# Reshaping a nanobody against ribosomal protein bS20

The surface we are looking at was almost entirely helical, with alanines and a leucine in the middle and charged side chains around the edges. It belonged to our target, bacterial small ribosomal subunit protein bS20, and a nanobody covered it. Every structure and binding outcome here was predicted by computer, and none was measured.

The target: MANHKSAEKRNRQSQDRRIRNRINRTRMRNAIKAVDAAIVEGSQETAQELLMKAVPVIAKTASKGTIHKKNASRKVSRLTKRVNKMQVVA

The starting nanobody, numbered sequentially along its chain: QVQLQESGGGLVQPGGSLRLSCAASGDISSILRVGWYRQAPGHQRELVAVKTSRGRIRYTESVKGRFTISRDNARKMVYLQMNSLKPEDTAVYYCNAHRLNEDEGGFTLDIYWGQGTQVTVSS

A model of the two together, with the target as the first chain:
Amino acid sequence: MANHKSAEKRNRQSQDRRIRNRINRTRMRNAIKAVDAAIVEGSQETAQELLMKAVPVIAKTASKGTIHKKNASRKVSRLTKRVNKMQVVA
Amino acid sequence: QVQLQESGGGLVQPGGSLRLSCAASGDISSILRVGWYRQAPGHQRELVAVKTSRGRIRYTESVKGRFTISRDNARKMVYLQMNSLKPEDTAVYYCNAHRLNEDEGGFTLDIYWGQGTQVTVSS
């Protein structure tokens, strides 16, 4: 008993999920890149400000199912560590 | 989009003063920080002064107490007042701005540079 309408529905849903996941990953990547740019330039205040904006973007990426929660926590932790290190290294 | 144009460079004797100007065009309301950088021949570009939109100011150690960064939002200008100039201040000075682009659910950081203005300090 093939269900062609169910297969077509699953195909559209899979394509929609791929588009959403790409958009969500790009938003996360851009937020991380912005924090990284402020770190490289040595702007501690800007890096901290952008980190605060990037954390919810990364968390949303996980809540939307685009990445795993553990993956999001790791990205936040590592990015936070890099921002905190600016005072020690610079 | 933001465009930056520096002016006010020139030749000056040690101990002299110059005021650099940076004219900004475009949407400056989203600027997170403005800054001045310099590059001497054979050296990498280095930060001189930075001012954030929240008003925090930072200078490289070699210019503290001599240089003052300021911003006039109404005129869309960034300034660098340079006093007690030394030969080692000789460089091309660049204006820089960081603009936050926010959209639904995310953001990016755009970085803009001016063309540079030459400052030469010699006796």

The binder's CDR3 lay across the middle, with F107 against target A31, A34, L50, K53 and A54, and L109 beside it. Toward the edges, binder R33, R56 and E102 formed salt bridges with target E41, E45 and K53, respectively. Each design was built on and compared with the best so far, which I'll call the template.

## L32→F

With L32→F installed, the binder was predicted to be about equivalent. In CDR1, leucine had rested against target L50. The larger phenylalanine met target T46 instead, while binder T52 lost touch with target E45. Apparently one contact had been traded for another, and the template stayed.

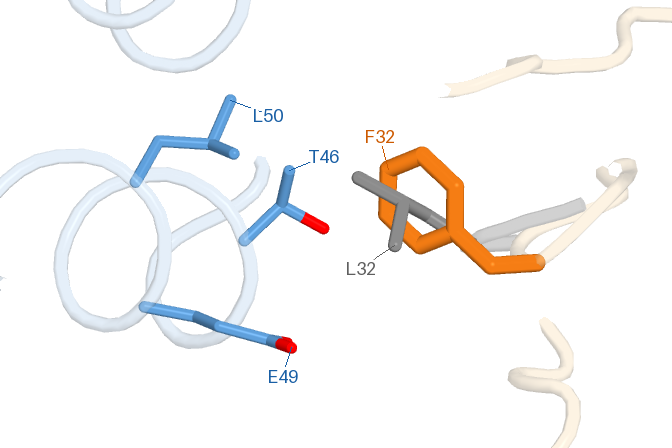
L32→F near target T46, E49 and L50, with the old side chain gray, the new one orange and target residues blue. Here and below, any dashes link polar atoms that lie close in one sampled model; the discussion ignores those that don't recur across predictions.

## L100→F + E102→K + L109→S

The computed outcome of L100→F + E102→K + L109→S was a severely destabilized complex. The model could not place this binder reliably, so we have only the old CDR3 contacts to go on. L100 and E102 had both engaged target K53, and L109 had covered target A34 and L50. Reversing the charge beside a lysine could have hurt, as could putting serine on a hydrophobic patch.

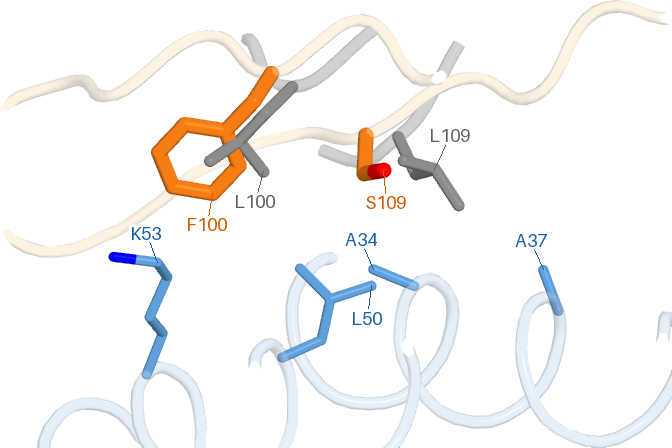
L109→S and L100→F beside target A34, A37, L50 and K53.

## L100→N + G105→Q + F107→I

Checked in silico, L100→N + G105→Q + F107→I looked like a downgrade. N100 reached target L50 as well as K53, and Q105 gained a backbone hydrogen bond to target N30. But I107 kept only A31 and K53 from the phenylalanine's footprint, and binder R33 and R56 lost their salt bridges. Those losses plausibly outweighed the gains.

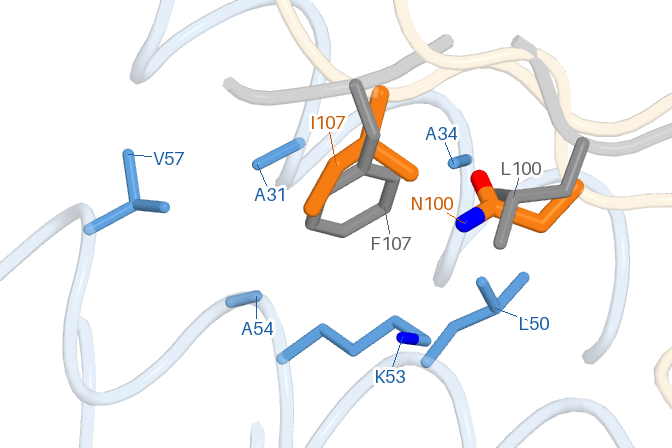
F107→I and L100→N facing target A31, A34, L50, K53, A54 and V57.

## R56→I + E104→L

The R56→I + E104→L variant was predicted to be about as able to bind as the template, which stayed. In CDR2, isoleucine gave up the salt bridge to target E45 but still leaned against it. L104 kept the hydrogen bond to target R27, which came from the binder's backbone. Neither original charge seemed essential.

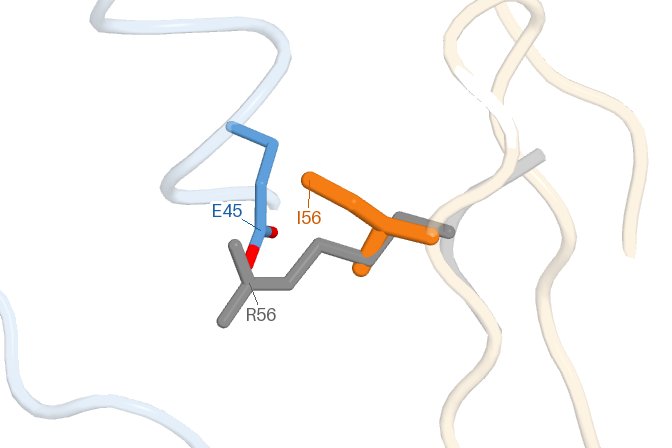
R56→I next to target E45.

## L100→K + F107→L

With L100→K + F107→L installed, the model forecast a far inferior binder. K100 still touched target K53, but now brought positive charge up against positive charge. L107 held target L50 and K53 while letting go of the alanines, and binder R33, R56 and H98 lost polar bonds to target E41 and E45. Repulsion and poorer coverage probably both contributed.

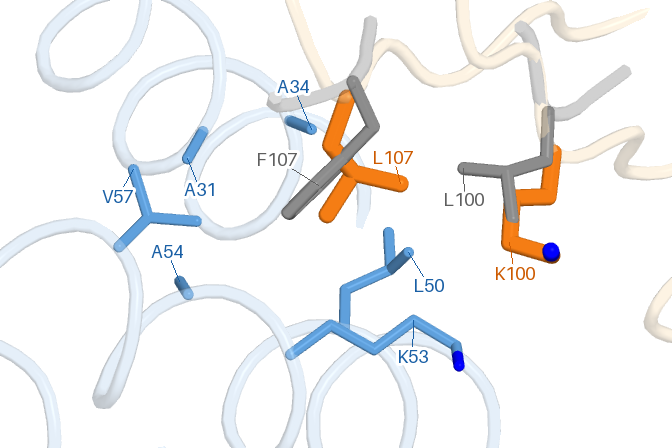
F107→L and L100→K by target A31, A34, L50, K53, A54 and V57.

## G106→H + F107→Y

For G106→H + F107→Y, the predicted outcome was a less stable complex. Where glycine had only grazed the target, H106 met T26 and R27 and hydrogen-bonded to N30. Yet Y107 retained only target A31, and binder R33 and H98 lost their bonds to target E41. Tyrosine's hydroxyl may have suited the nonpolar patch poorly, or histidine may have shifted the loop.

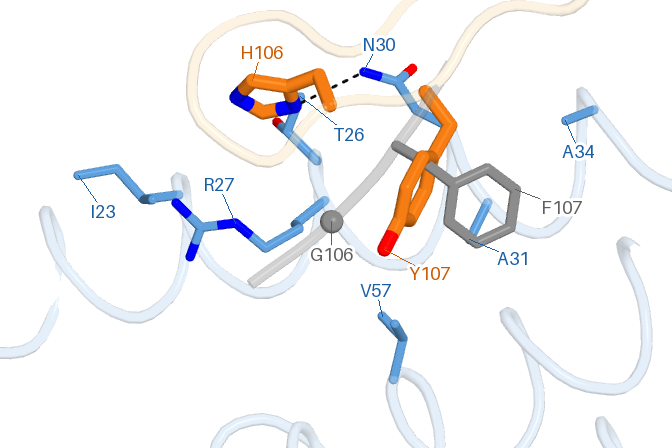
F107→Y and G106→H near target T26, R27, N30, A31 and A34.

## V34→I + R54→K + G105→L

V34→I + R54→K + G105→L looked like an upgrade in silico, and became the template. Position 34 in CDR1 made no lasting target contact, and position 54 in CDR2 stayed marginal. L105, however, settled against target I23 and T26, with a backbone hydrogen bond to N30, although binder R33 lost its salt bridge. That new hydrophobic coverage was the likeliest explanation, but the leucine was never tested alone.

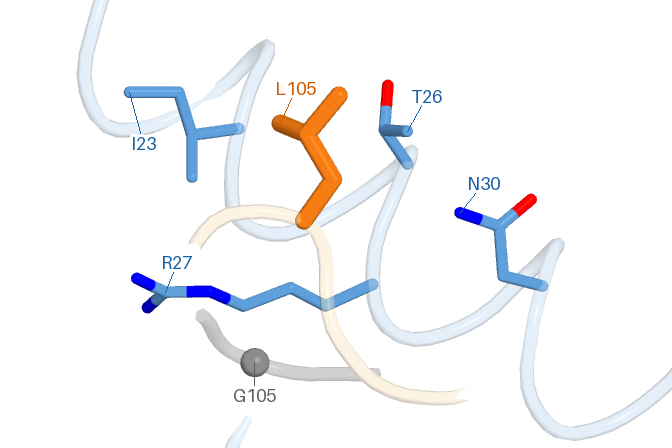
G105→L with target I23, T26, R27 and N30, the old binder superimposed on the new pose.

## I111→Y

The I111→Y variant was expected to be far less able to bind. Like isoleucine, this CDR3 tyrosine lay against target E41, and it even added a hydrogen bond to the backbone of target A37. But binder N96 and H98 both lost their hydrogen bonds to E41. The ring seemingly made its own bond at its neighbours' expense.

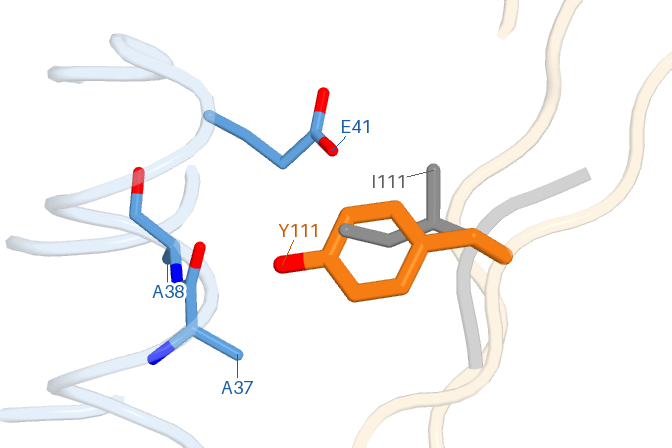
I111→Y beside target A37, A38 and E41.

## H98→Y + E104→W

With H98→Y + E104→W installed, the binder was predicted to be superior, and both replacements were carried forward. Y98 gave up histidine's hydrogen bonds to target E41 and T46, but lay across both residues and S43. W104 kept the backbone bond to target R27 and added contact with I23. Broad aromatic surfaces may have repaid the lost bonds, though we cannot divide the credit.

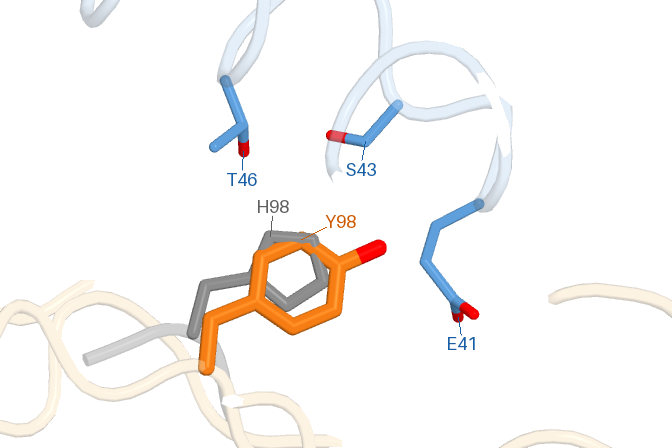
H98→Y against target E41, S43 and T46.

## G106→E + F107→T

The outcome of G106→E + F107→T, as modelled, was a badly destabilized complex with no dependable arrangement. G106 had merely brushed target R27, while F107 had spanned the central hydrophobic patch. A small, polar threonine probably could not cover that patch, and glutamate may have restricted a loop that relied on glycine.

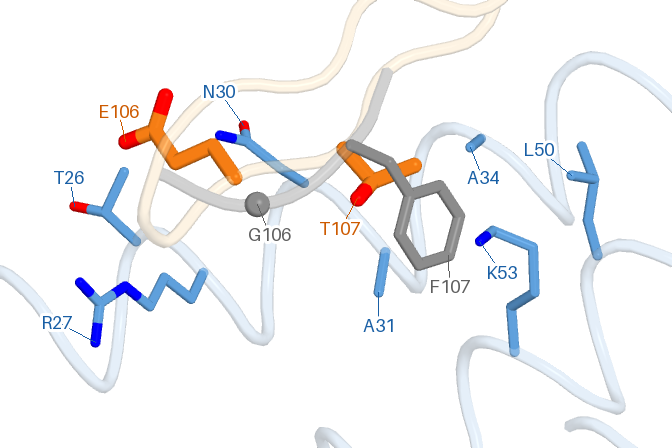
F107→T and G106→E near target R27, N30, A31, A34, L50 and K53, the variant superimposed on the earlier design's pose.

## G106→F

On its own, G106→F looked like a steep downgrade in silico. No trustworthy pose emerged, even though the glycine had scarcely met target R27. So why would it matter? Glycine takes little room and allows backbone angles that other residues resist, and either property could have helped seat binder F107 next door.

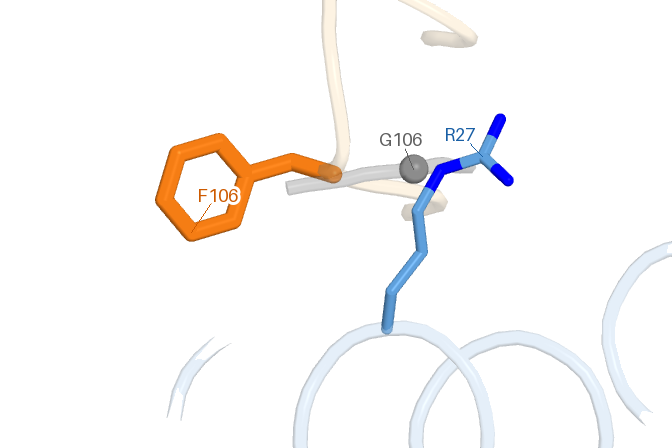
G106→F beside target R27.

## R58→S + L100→I + I111→V

The R58→S + L100→I + I111→V variant was predicted to be much less able to bind. Position 58 in CDR2 had no persistent contact either way, and I100 touched target L50 in addition to K53. The shorter V111 no longer reached target E41. That was the visible loss, though it hardly explained so large a drop.

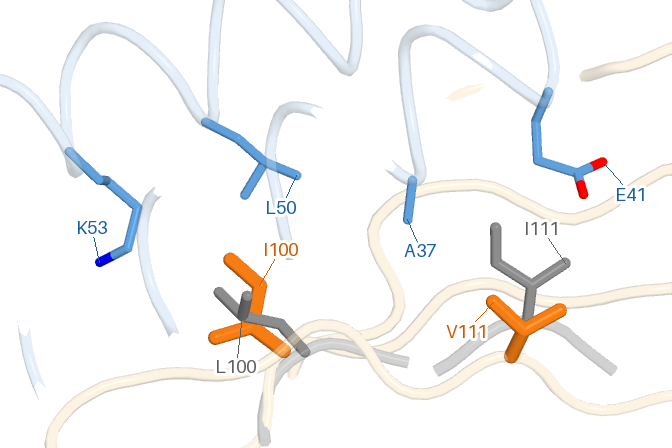
L100→I and I111→V with target A37, E41, L50 and K53.

## F107→N + L109→W

With F107→N + L109→W installed, the prediction was a much inferior binder that could not be positioned with confidence. In the template, F107 and L109 had together covered target L50 and the nearby alanines, with L109 reaching A37 and A38. Asparagine was probably too small and polar for that job, and tryptophan may have been too bulky.

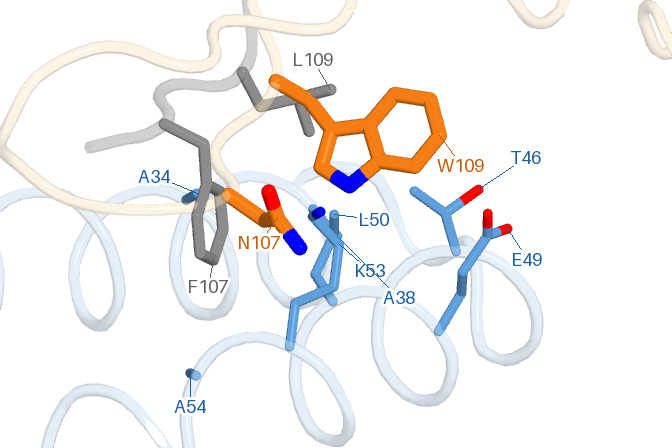
L109→W and F107→N near target A34, A38, L50, K53 and A54, the variant superimposed on the earlier design's pose.

## L32→N + R58→K + L109→V

The calculated outcome of L32→N + R58→K + L109→V was strong destabilization of the complex. K58 gained a salt bridge to target E45, and binder R33 a hydrogen bond to target T46. Meanwhile, N32 lost leucine's faint contacts, and V109 kept target A34 and L50 but fell short of A37 and A38. Extra bonds at the rim apparently did not make up for a thinner centre.

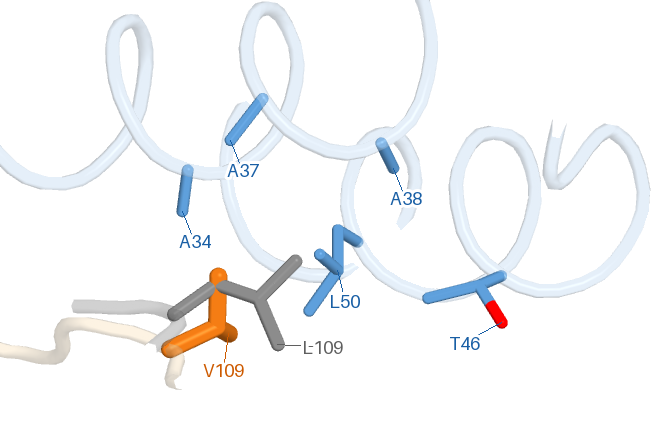
L109→V facing target A34, A37, A38, T46 and L50.

## I57→P

Checked by computer, I57→P looked like a wash, and the template stayed. Neither residue made sustained contact with the target. Proline constrains the backbone, but this spot in CDR2 seemed to tolerate it.

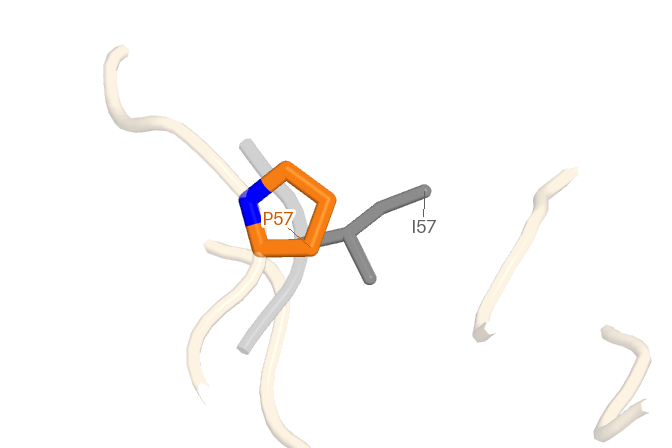
I57→P, with no target residue near enough to draw.

## N96→S + L105→F + I111→L

The N96→S + L105→F + I111→L variant came out far less able to bind in the model. F105 preserved leucine's contacts with target T26 and N30. However, S96 lost a tenuous contact with target E41, and L111 now only skimmed that residue. Binder W104 and L109 also slipped off target I23 and A37, respectively, suggesting that CDR3 had loosened in several places.

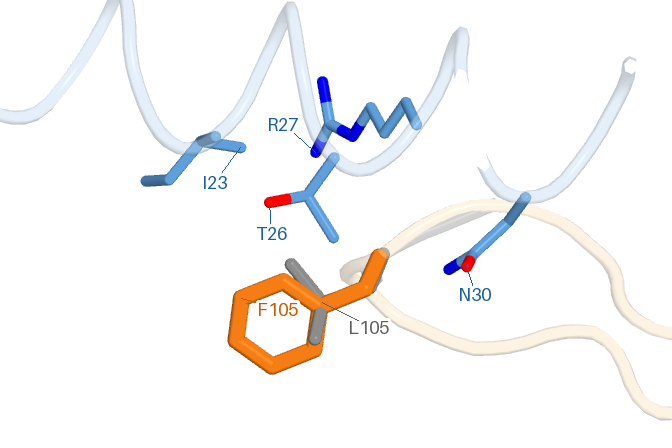
L105→F alongside target I23, T26, R27 and N30.

## F107→L

With F107→L alone installed, the binder was predicted to be greatly inferior. Leucine kept target A31 and K53 but lost A34, L50 and A54. Binder L100 picked up L50, but E102 lost its salt bridge and L109 left target A37. Here the position was isolated, and being hydrophobic was evidently not enough. The patch seemed to need phenylalanine's broad, nonpolar ring.

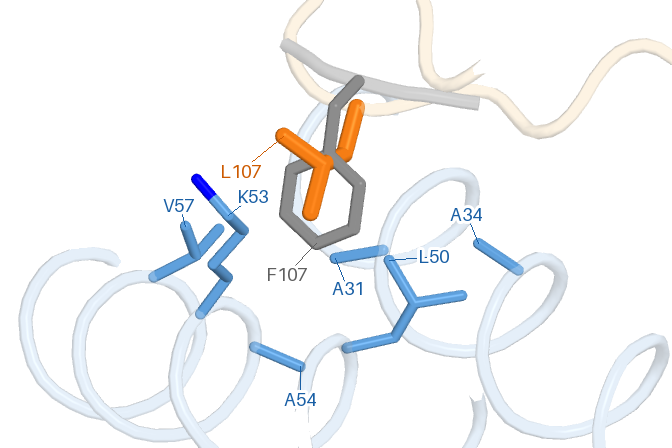
F107→L over target A31, A34, L50, K53, A54 and V57.

## R99→L

The predicted outcome of R99→L was a more stable complex, making this the new template. Neither side chain at this CDR3 position held any regular target contact. Binder L100 gained target L50 while F107 lost it, hinting at a small shift in the loop, but the contacts did not explain the improvement.

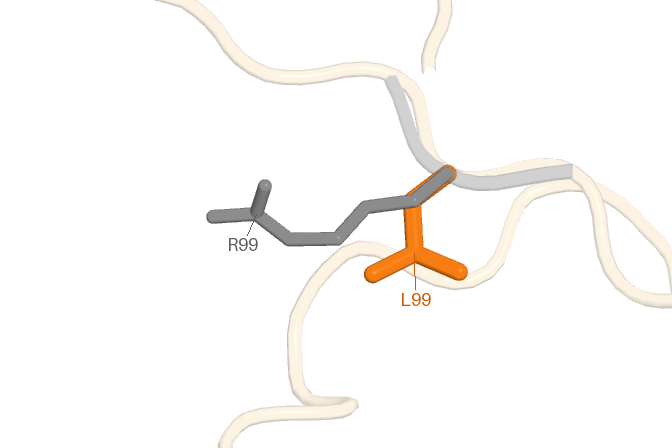
R99→L, with no target residue within drawing range.

## The resulting nanobody

That design was the best overall, with a confidently modelled interface and predicted binding far better than at the start. It carried V34→I + R54→K + H98→Y + R99→L + E104→W + G105→L.

Its sequence: QVQLQESGGGLVQPGGSLRLSCAASGDISSILRIGWYRQAPGHQRELVAVKTSKGRIRYTESVKGRFTISRDNARKMVYLQMNSLKPEDTAVYYCNAYLLNEDWLGFTLDIYWGQGTQVTVSS

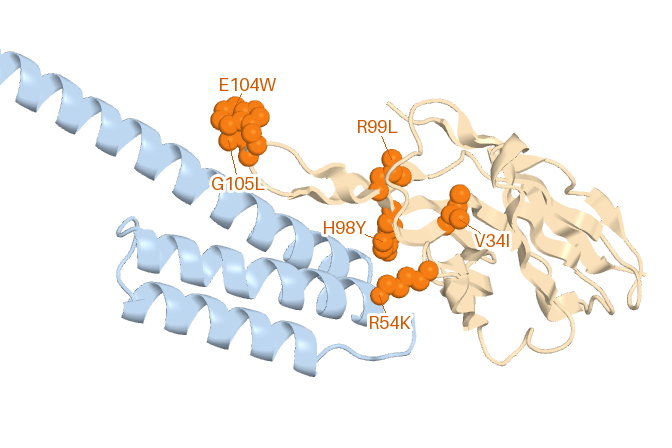
The whole final complex, with the target pale blue, the binder pale orange and the changed side chains as orange spheres.

So what did this target want? Above all, the predictions favored a close-fitting hydrophobic CDR3. Phenylalanine at binder position 107 covered target A31, A34, K53 and A54, and leucine at 109 covered A34, A37, A38 and L50. Isoleucine at 111 met target A37 and E41, while leucine at 100 met L50 and K53. Glycine at 106 seemed to leave the loop the room or flexibility it needed. Every design that altered one of these positions fared worse, although only 106, 107 and 111 were tested singly.

Around that core, the predictions favored added coverage, with binder W104 and L105 along target I23 to N30, and Y98 over target E41 to T46. Binder E102 complemented target K53, while the salt bridge from binder R56 appeared dispensable. The things to avoid, on these predictions, were positive charge facing K53, a side chain at 106, and smaller, bulkier or more polar residues in the core, even when the design gained a hydrogen bond in return.